User: What surface does this 88-residue minibinder cover on its target, an SPX domain-containing protein from Endopterygota?

Target: MKFAEHLSAHITPEWRKQYINYEEMKSLIYAAVEQIPCDDVDPDHLSRYFAKFDEQFFHYCDKELAKINTFYSEKLAEATRKSANLKSELSEVTNDPNSFPKKGILKNRNVSARKIQDLKLAFSEFYLSLILLQNYQNLNFTGFRKILKKHDKVVV

Starting binder: MSFAERIIKSSEEFLEKIEEYLSESDSEESEPQLSMKKFTFSVFKIFVLFVFSSGGSNEEEDEEIALFLFKPFKDSFEFYKELEEDDD

Backbone model:
């Protein structure tokens, strides 16, 4: 399956605008190839052509990277705070902020079954949200690696 | 060995395979990816230990939940390997 198909099939829909704009970056490369000076090109003209294109292309890349890094940093900070909050709630159940009982004995026997169930659900939802953030990172990282490889094949 | 210990041990072995795969990559950007996977794994371990330490009467349901949550972690890494191997 091509990377563009993976990207469209596996993005988190709520974050659609936050992913690498792979098709636009690809389009920039192909448009530059289409307009390569030909026939009477001296080496200096061709070199200046690609230098100008690279300035525009890497400016777009820098903007995309800033967008992606800003969003990822925000989500990672949220995840770090959520992790600390859930660990704090868990410590109220186990009376140990840094460890779990190995044998499954809860210290506070007055903790309601409802509170335990809610905390299990919260951990489950949080864990799955981390999987989504991993996939976001993986898709964007691979997308940049592939587009830069494509650029290097064209701009020899 | 308890079921929770088996799941955690199995998942630690899988994390070691992830570390090997990423360290054999020529990419210098593998460190942030590994760091995120370790963070996610630490949350998974806490959740598994919590599920089994809470001592509910429905141990089979808790086992199903733990296996259900490990699958997305494994599938996410297998998906990443597919992304790296595909041509664009």
């Amino acid at each position: 399956m091509k990377f563009a198909e993976h990207l469209s099939a596996h993005i988190t829909p709520e974050w659609r605008k936050q992913y690498i704009n792979y098709e636009e970056m690809k389009s920039l490369i192909y448009a530059a190839v289409e307009q390569i000076p030909c026939d009477d090109v001296d080496p200096d003209h061709l070199s200046r052509y690609f230098a100008k294109f690279d300035e525009q292309f890497f400016h777009y890349c820098d903007k995309e990277l800033a967008k992606i890094n800003t969003f990822y940093s925000e989500k990672l900070a949220e995840a770090t705070r959520k992790s600390a909050n859930l660990k704090s709630e868990l410590s109220e159940v186990t009376n140990d902020p840094n460890s779990f009982p190995k044998k499954g004995i809860l210290k506070n026997r007055n903790v309601s079954a409802r509170k335990i169930q809610d905390l299990k659900l919260a951990f489950s939802e949080f864990y799955l949200s981390l999987i989504l953030l991993q996939n976001y990172q993986n898709l964007n990282f691979t997308g940049f690696r592939k587009i830069l490889k494509k650029h290097d094949k064209v701009v020899v | 060995m308890s079921f929770a210990e088996r799941i955690i041990k199995s998942s630690e072995e899988f994390l070691e395979k992830i570390e090997e795969y990423l360290s054999e990559s020529d990419s210098e950007e593998s460190e942030p990816q590994l760091s995120m996977k370790k963070f996610t794994f630490s949350v998974f371990k806490i959740f598994v230990l919590f599920v089994f330490s809470s001592g509910g009467s429905n141990e089979e349901e808790d086992e199903e939940i733990a296996l259900f949550l490990f699958k997305p972690f494994k599938d996410s890494f297998e998906f990443y390997k597919e992304l790296e191997e595909d041509d664009d």

Advisor: It covers a mostly helical face. The binder's second helix lies along the target's F123, Y127, L130 and Q134, while its third runs from L128 toward F3, H6 and L139. All structures and binding outcomes here come from computational prediction, not measurement. Each step edits the binder and is compared with the reference, the best design so far.

User: What does E29->W + F73->Y + L83->Y do?

Advisor: It ranks far lower, with no reliable binding pose. In the reference, binder E29 rests on the target's F141, F73 on I131, and L83 among F3, H6 and L139. Larger side chains may crowd these sites, but the three effects cannot be separated.

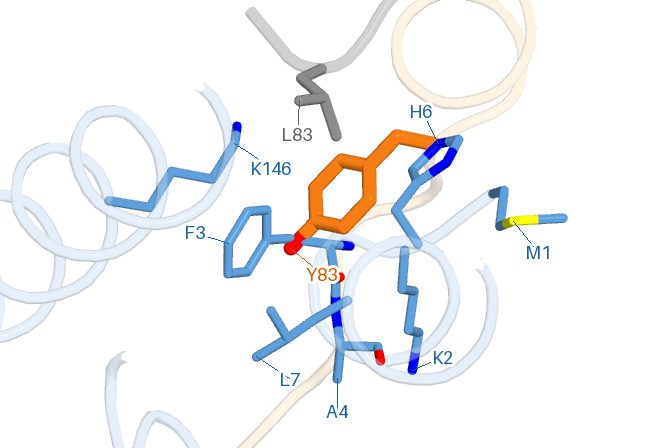
Binder L83->Y is overlaid on the reference pose near target F3, H6 and K146, with the old side chain gray, the new one orange and target residues blue. Each close-up shows one of several predicted models, with close polar atoms joined by dashes; the text counts only contacts that most of the models share.

User: And F50->Q + F73->Y + Y80->S?

Advisor: Predicted affinity is much lower, and the model cannot place the binder with confidence. F50, on the second helix, normally meets the target's L90, I116, L119 and K120, a largely greasy patch that may suit polar glutamine poorly. Serine also removes the ring that binder Y80 lays against N138.

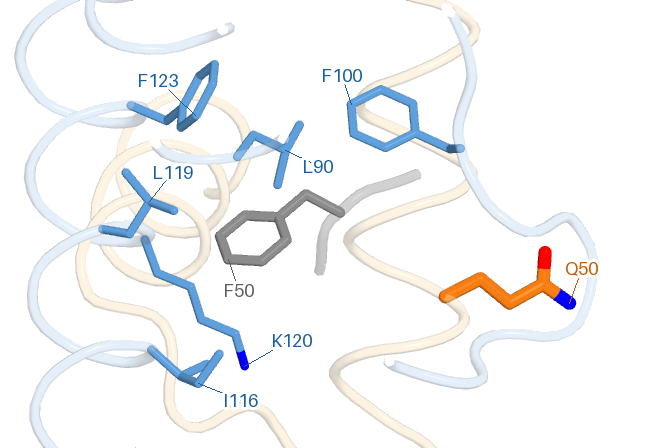
Binder F50->Q is overlaid on the reference pose beside target L90, I116, L119 and K120.

User: How about S27->W + F73->E + F79->L?

Advisor: This is expected to hurt badly, and no dependable complex emerges. Binder S27 only grazes the target's F141, whereas F73 covers I131 and F79 sits against H6, H10 and L139. Putting a charge beside isoleucine and losing both rings are plausible costs, though none is tested alone.

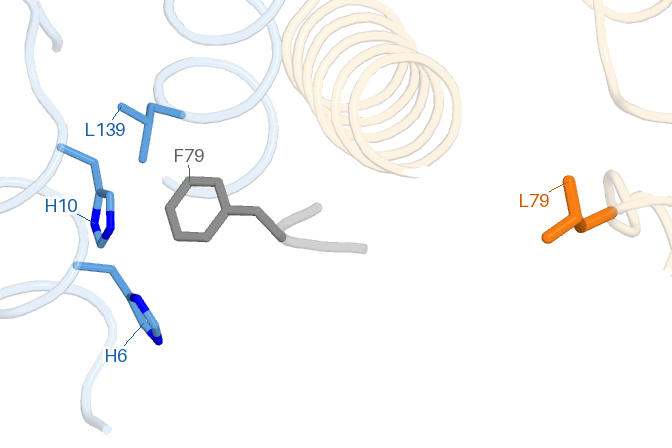
Binder F79->L is overlaid on the reference pose near target H6, H10 and L139.

User: What happens with E29->P + F39->V + F79->I?

Advisor: Computed binding goes down sharply, leaving the pose uncertain. Proline may disturb the binder's second helix. Valine may fall short of the target's A79, S83 and L130, which F39 reaches, and the ring beside H6 and H10 is gone again.

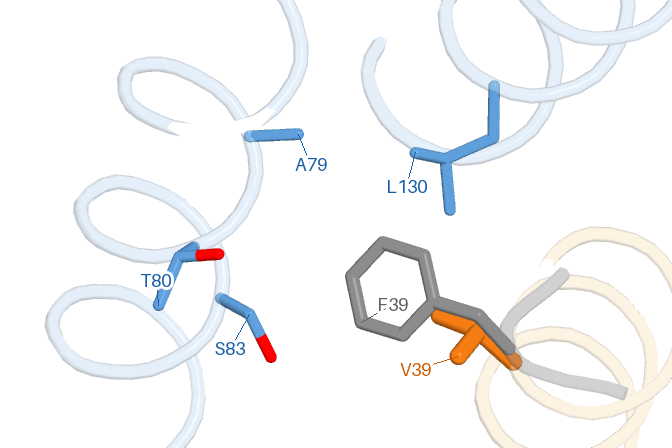
Binder F39->V is shown with target A79, S83 and L130.

User: What about Q33->I + F73->Y?

Advisor: That ranks higher and becomes the reference. Binder I33 keeps glutamine's contact with the target's F141 and adds Q137, while Y73 stays on I131. Elsewhere, binder Y80 picks up F141, and D62 loses its salt bridge to K120. A nonpolar side chain plausibly suits the F141 ring, but the credit belongs to the pair. Evidently F73->Y can be tolerated, despite appearing in earlier setbacks.

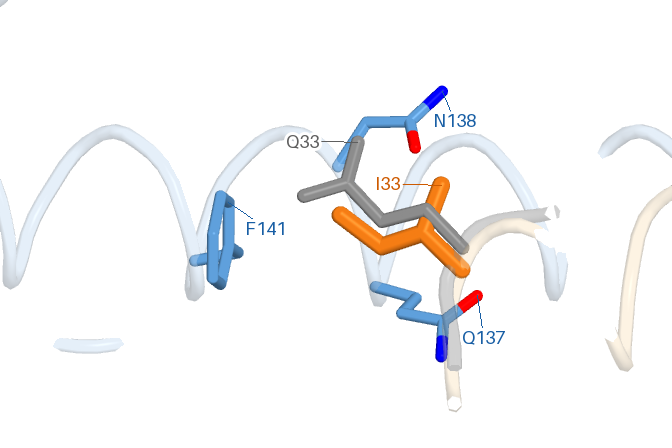
Binder Q33->I is shown with target Q137, N138 and F141.

User: What does F44->Y do on its own?

Advisor: Predicted affinity drops steeply, with no trustworthy pose. Binder F44, on the second helix, lies against the target's Y127. Tyrosine adds only a hydroxyl, which might lack room or a hydrogen-bond partner, but the contacts do not account for so large a drop.

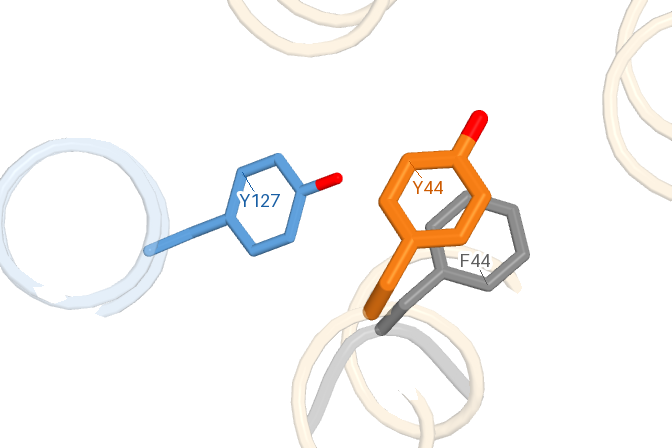
Binder F44->Y is shown with target Y127.

User: And F47->S?

Advisor: It ranks far below the reference, and the binder's placement becomes unreliable. Binder F47 spreads across the target's K120, F123 and S124. Small, polar serine cannot cover that surface, so this lone edit suggests the position needs bulk, perhaps a ring.

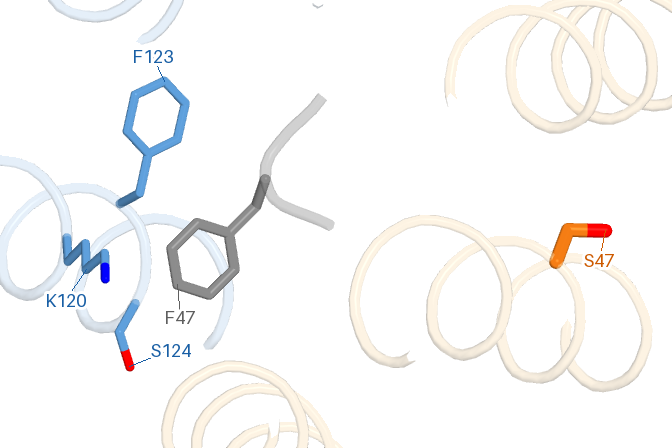
Binder F47->S is overlaid on the reference pose beside target K120, F123 and S124.

User: How does L69->N + Y80->S + E84->A fare?

Advisor: Computed binding falls a long way, and no convincing pose remains. All three sit on the binder's third helix: L69 leans on the target's Y127, Y80 covers N138 and F141, and E84 hydrogen-bonds to T142 and forms a salt bridge with R145. The edits remove both nonpolar surface and a complementary charge, and either could matter.

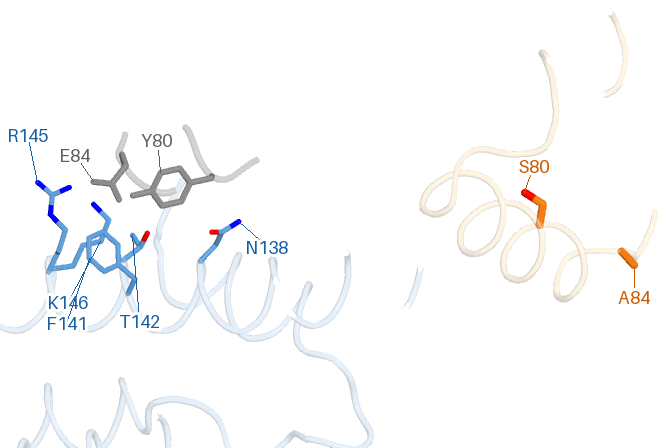
Binder Y80->S + E84->A is overlaid on the reference pose near target N138, F141, T142 and R145.

User: What about F39->P + E82->Q?

Advisor: The pair is expected to hurt greatly, and the complex is too uncertain to read. Proline takes away the ring facing the target's A79, S83 and L130, and it lacks the backbone NH that a helix relies on. Binder E82 hardly reaches the target's H6, so proline is the likelier cause, though that is an inference.

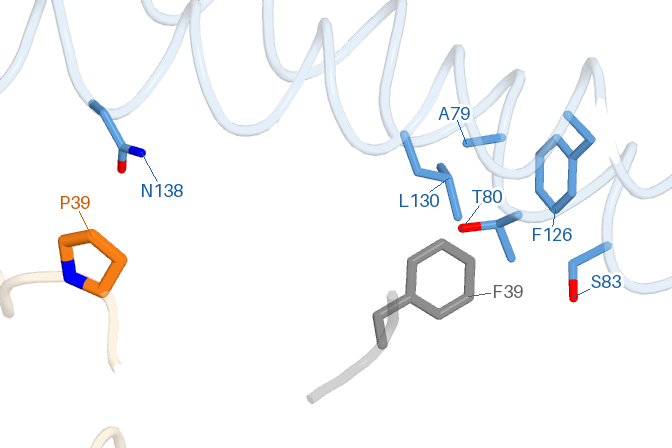
Binder F39->P is overlaid on the reference pose near target A79, S83 and L130.

User: What comes of P32->A + L83->I?

Advisor: It ranks lower. Binder A32 keeps proline's backbone hydrogen bond to the target's Q137. I83 still meets T142 and K146 but loses leucine's contacts with F3 and H6, and nearby binder F79 loses H10. Isoleucine branches closer to the backbone and may fit the target's first helix less well. A new hydrogen bond from binder Y80 to N138 does not offset the losses.

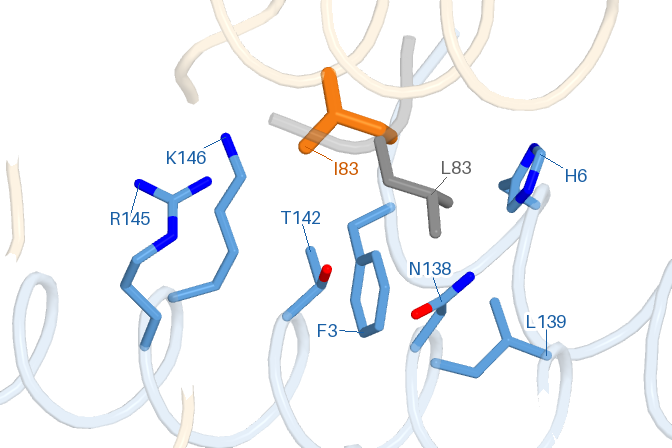
Binder L83->I is shown with target F3, H6, T142 and K146.

User: And K37->Y + F47->Y + F50->L?

Advisor: Predicted affinity is much higher, so all three edits enter the reference. Binder Y37 still lies against the target's Q134 and trades lysine's hydrogen bond there for one to N138. Y47 keeps the contacts with K120, F123 and S124, consistent with a need for a ring. L50 holds L119, K120 and F123 but gives up L90 and I116, so that site can do without an aromatic side chain. Binder D87 also gains a salt bridge to K146. No single edit can claim the gain.

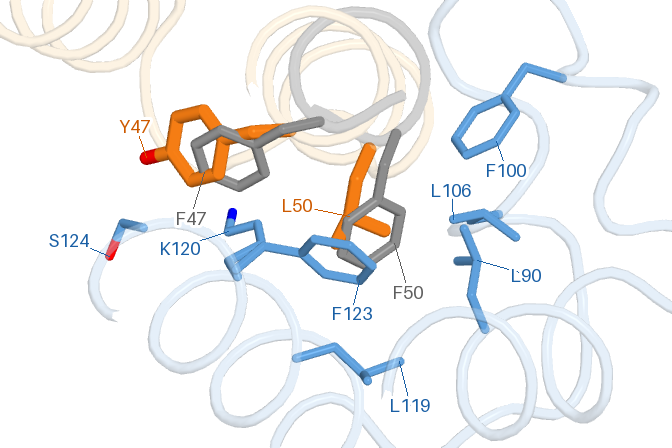
Binder F47->Y + F50->L is shown with target L119, K120, F123 and S124.

User: What does S53->E + D88->Y do?

Advisor: Computed binding goes far down, without a credible pose. Binder S53 makes a backbone hydrogen bond with G104 in a target loop, and the terminal D88 touches the target's K2. Glutamate could disturb the loop contact, and tyrosine removes a negative charge near lysine, but the cause is unresolved.

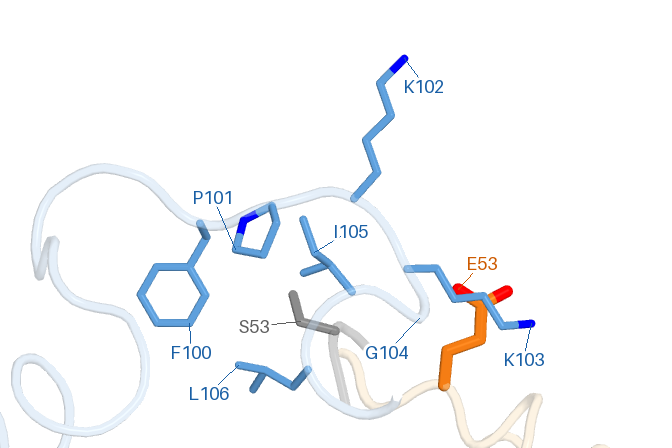
Binder S53->E is overlaid on the reference pose beside target K103, G104, I105 and L106.

User: How about T40->I?

Advisor: It is expected to help, and it is carried forward. Binder T40, on the second helix, already meets the target's Y127, L130 and I131; isoleucine keeps these and adds Q134. Replacing a hydroxyl with hydrocarbon probably suits this mostly nonpolar patch. The gain comes even though binder D87 loses its salt bridge to K146.

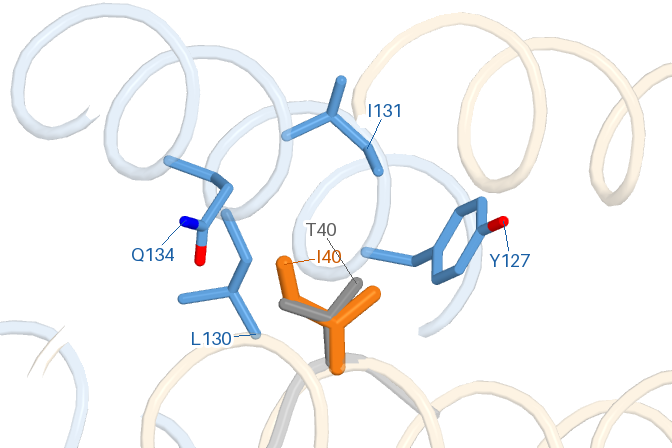
Binder T40->I is shown with target Y127, L130, I131 and Q134.

User: What happens with M36->S + F44->V?

Advisor: The variant ranks much lower. Binder M36 nestles against the target's Y72, L133 and Q134, whereas serine instead hydrogen-bonds to Y72 and Q137. V44 still touches Y127, but binder L69 loses Y127 and L128. New backbone hydrogen bonds to the target's G104, I105 and L106 do not rescue it. Lost nonpolar bulk is a likely cause, at either position or both.

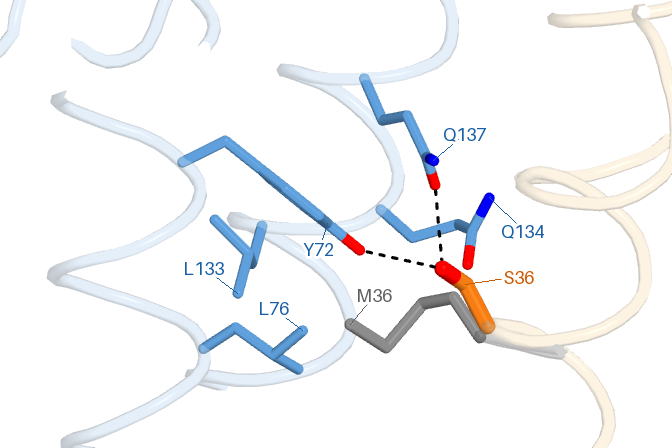
Binder M36->S is shown with target Y72, L133, Q134 and Q137.

User: And I33->L?

Advisor: Predicted affinity is essentially unchanged, so the reference keeps isoleucine. Leucine meets the same target residues, Q137 and F141, suggesting that this site accepts either branching pattern.

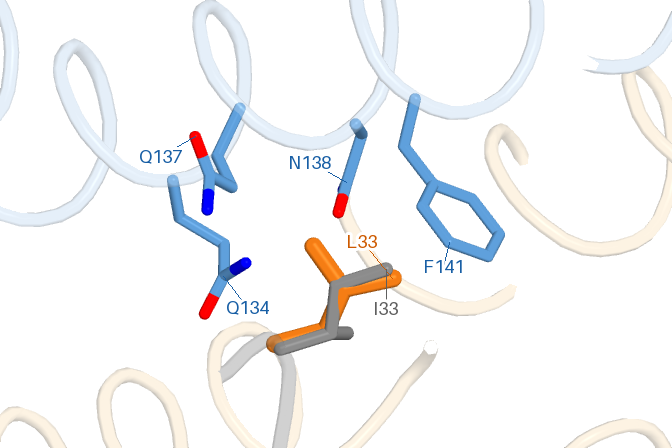
Binder I33->L is shown with target Q137 and F141.

User: Which design comes out on top?

Advisor: The one carrying Q33->I + K37->Y + T40->I + F47->Y + F50->L + F73->Y. It ranks far higher than the start and has a confidently predicted interface.

Final binder: MSFAERIIKSSEEFLEKIEEYLSESDSEESEPILSMYKFIFSVFKIYVLLVFSSGGSNEEEDEEIALFLFKPYKDSFEFYKELEEDDD

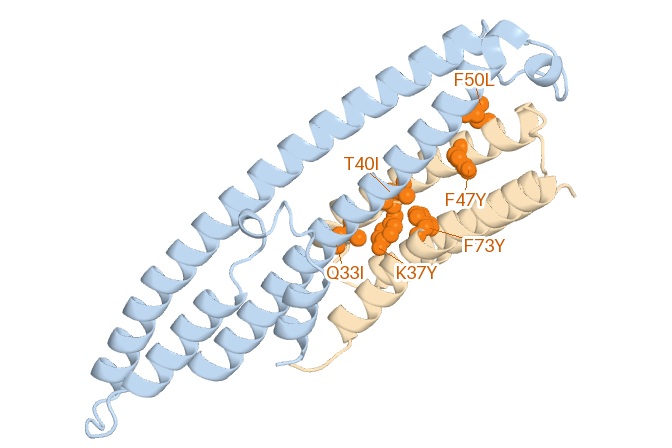
The whole final complex is shown with the target pale blue, the binder pale orange and side chains that differ from the start as orange spheres.

User: So what does this target want from a binder?

Advisor: The predictions favor a largely nonpolar stripe along the binder's second helix. Edits made alone give the firmest evidence: isoleucine at 40 against the target's Y127, L130 and I131, phenylalanine at 44 against Y127, a large ring at 47 beside F123, and isoleucine or leucine at 33 on F141.

Grouped edits give weaker support for binder M36 near the target's L133, F39 near L130, Y37 bonding to N138, and L50 on L119. On the third helix, the best design keeps L69 against the target's Y127, Y73 on I131, F79 and L83 toward H6 and L139, Y80 on N138, and acidic E84 opposite R145.

The predictions disfavor tyrosine at binder position 44 and serine at 47. They also suggest avoiding new prolines in the second helix, and small polar replacements for bulky side chains at the interface, even when those bring extra hydrogen bonds.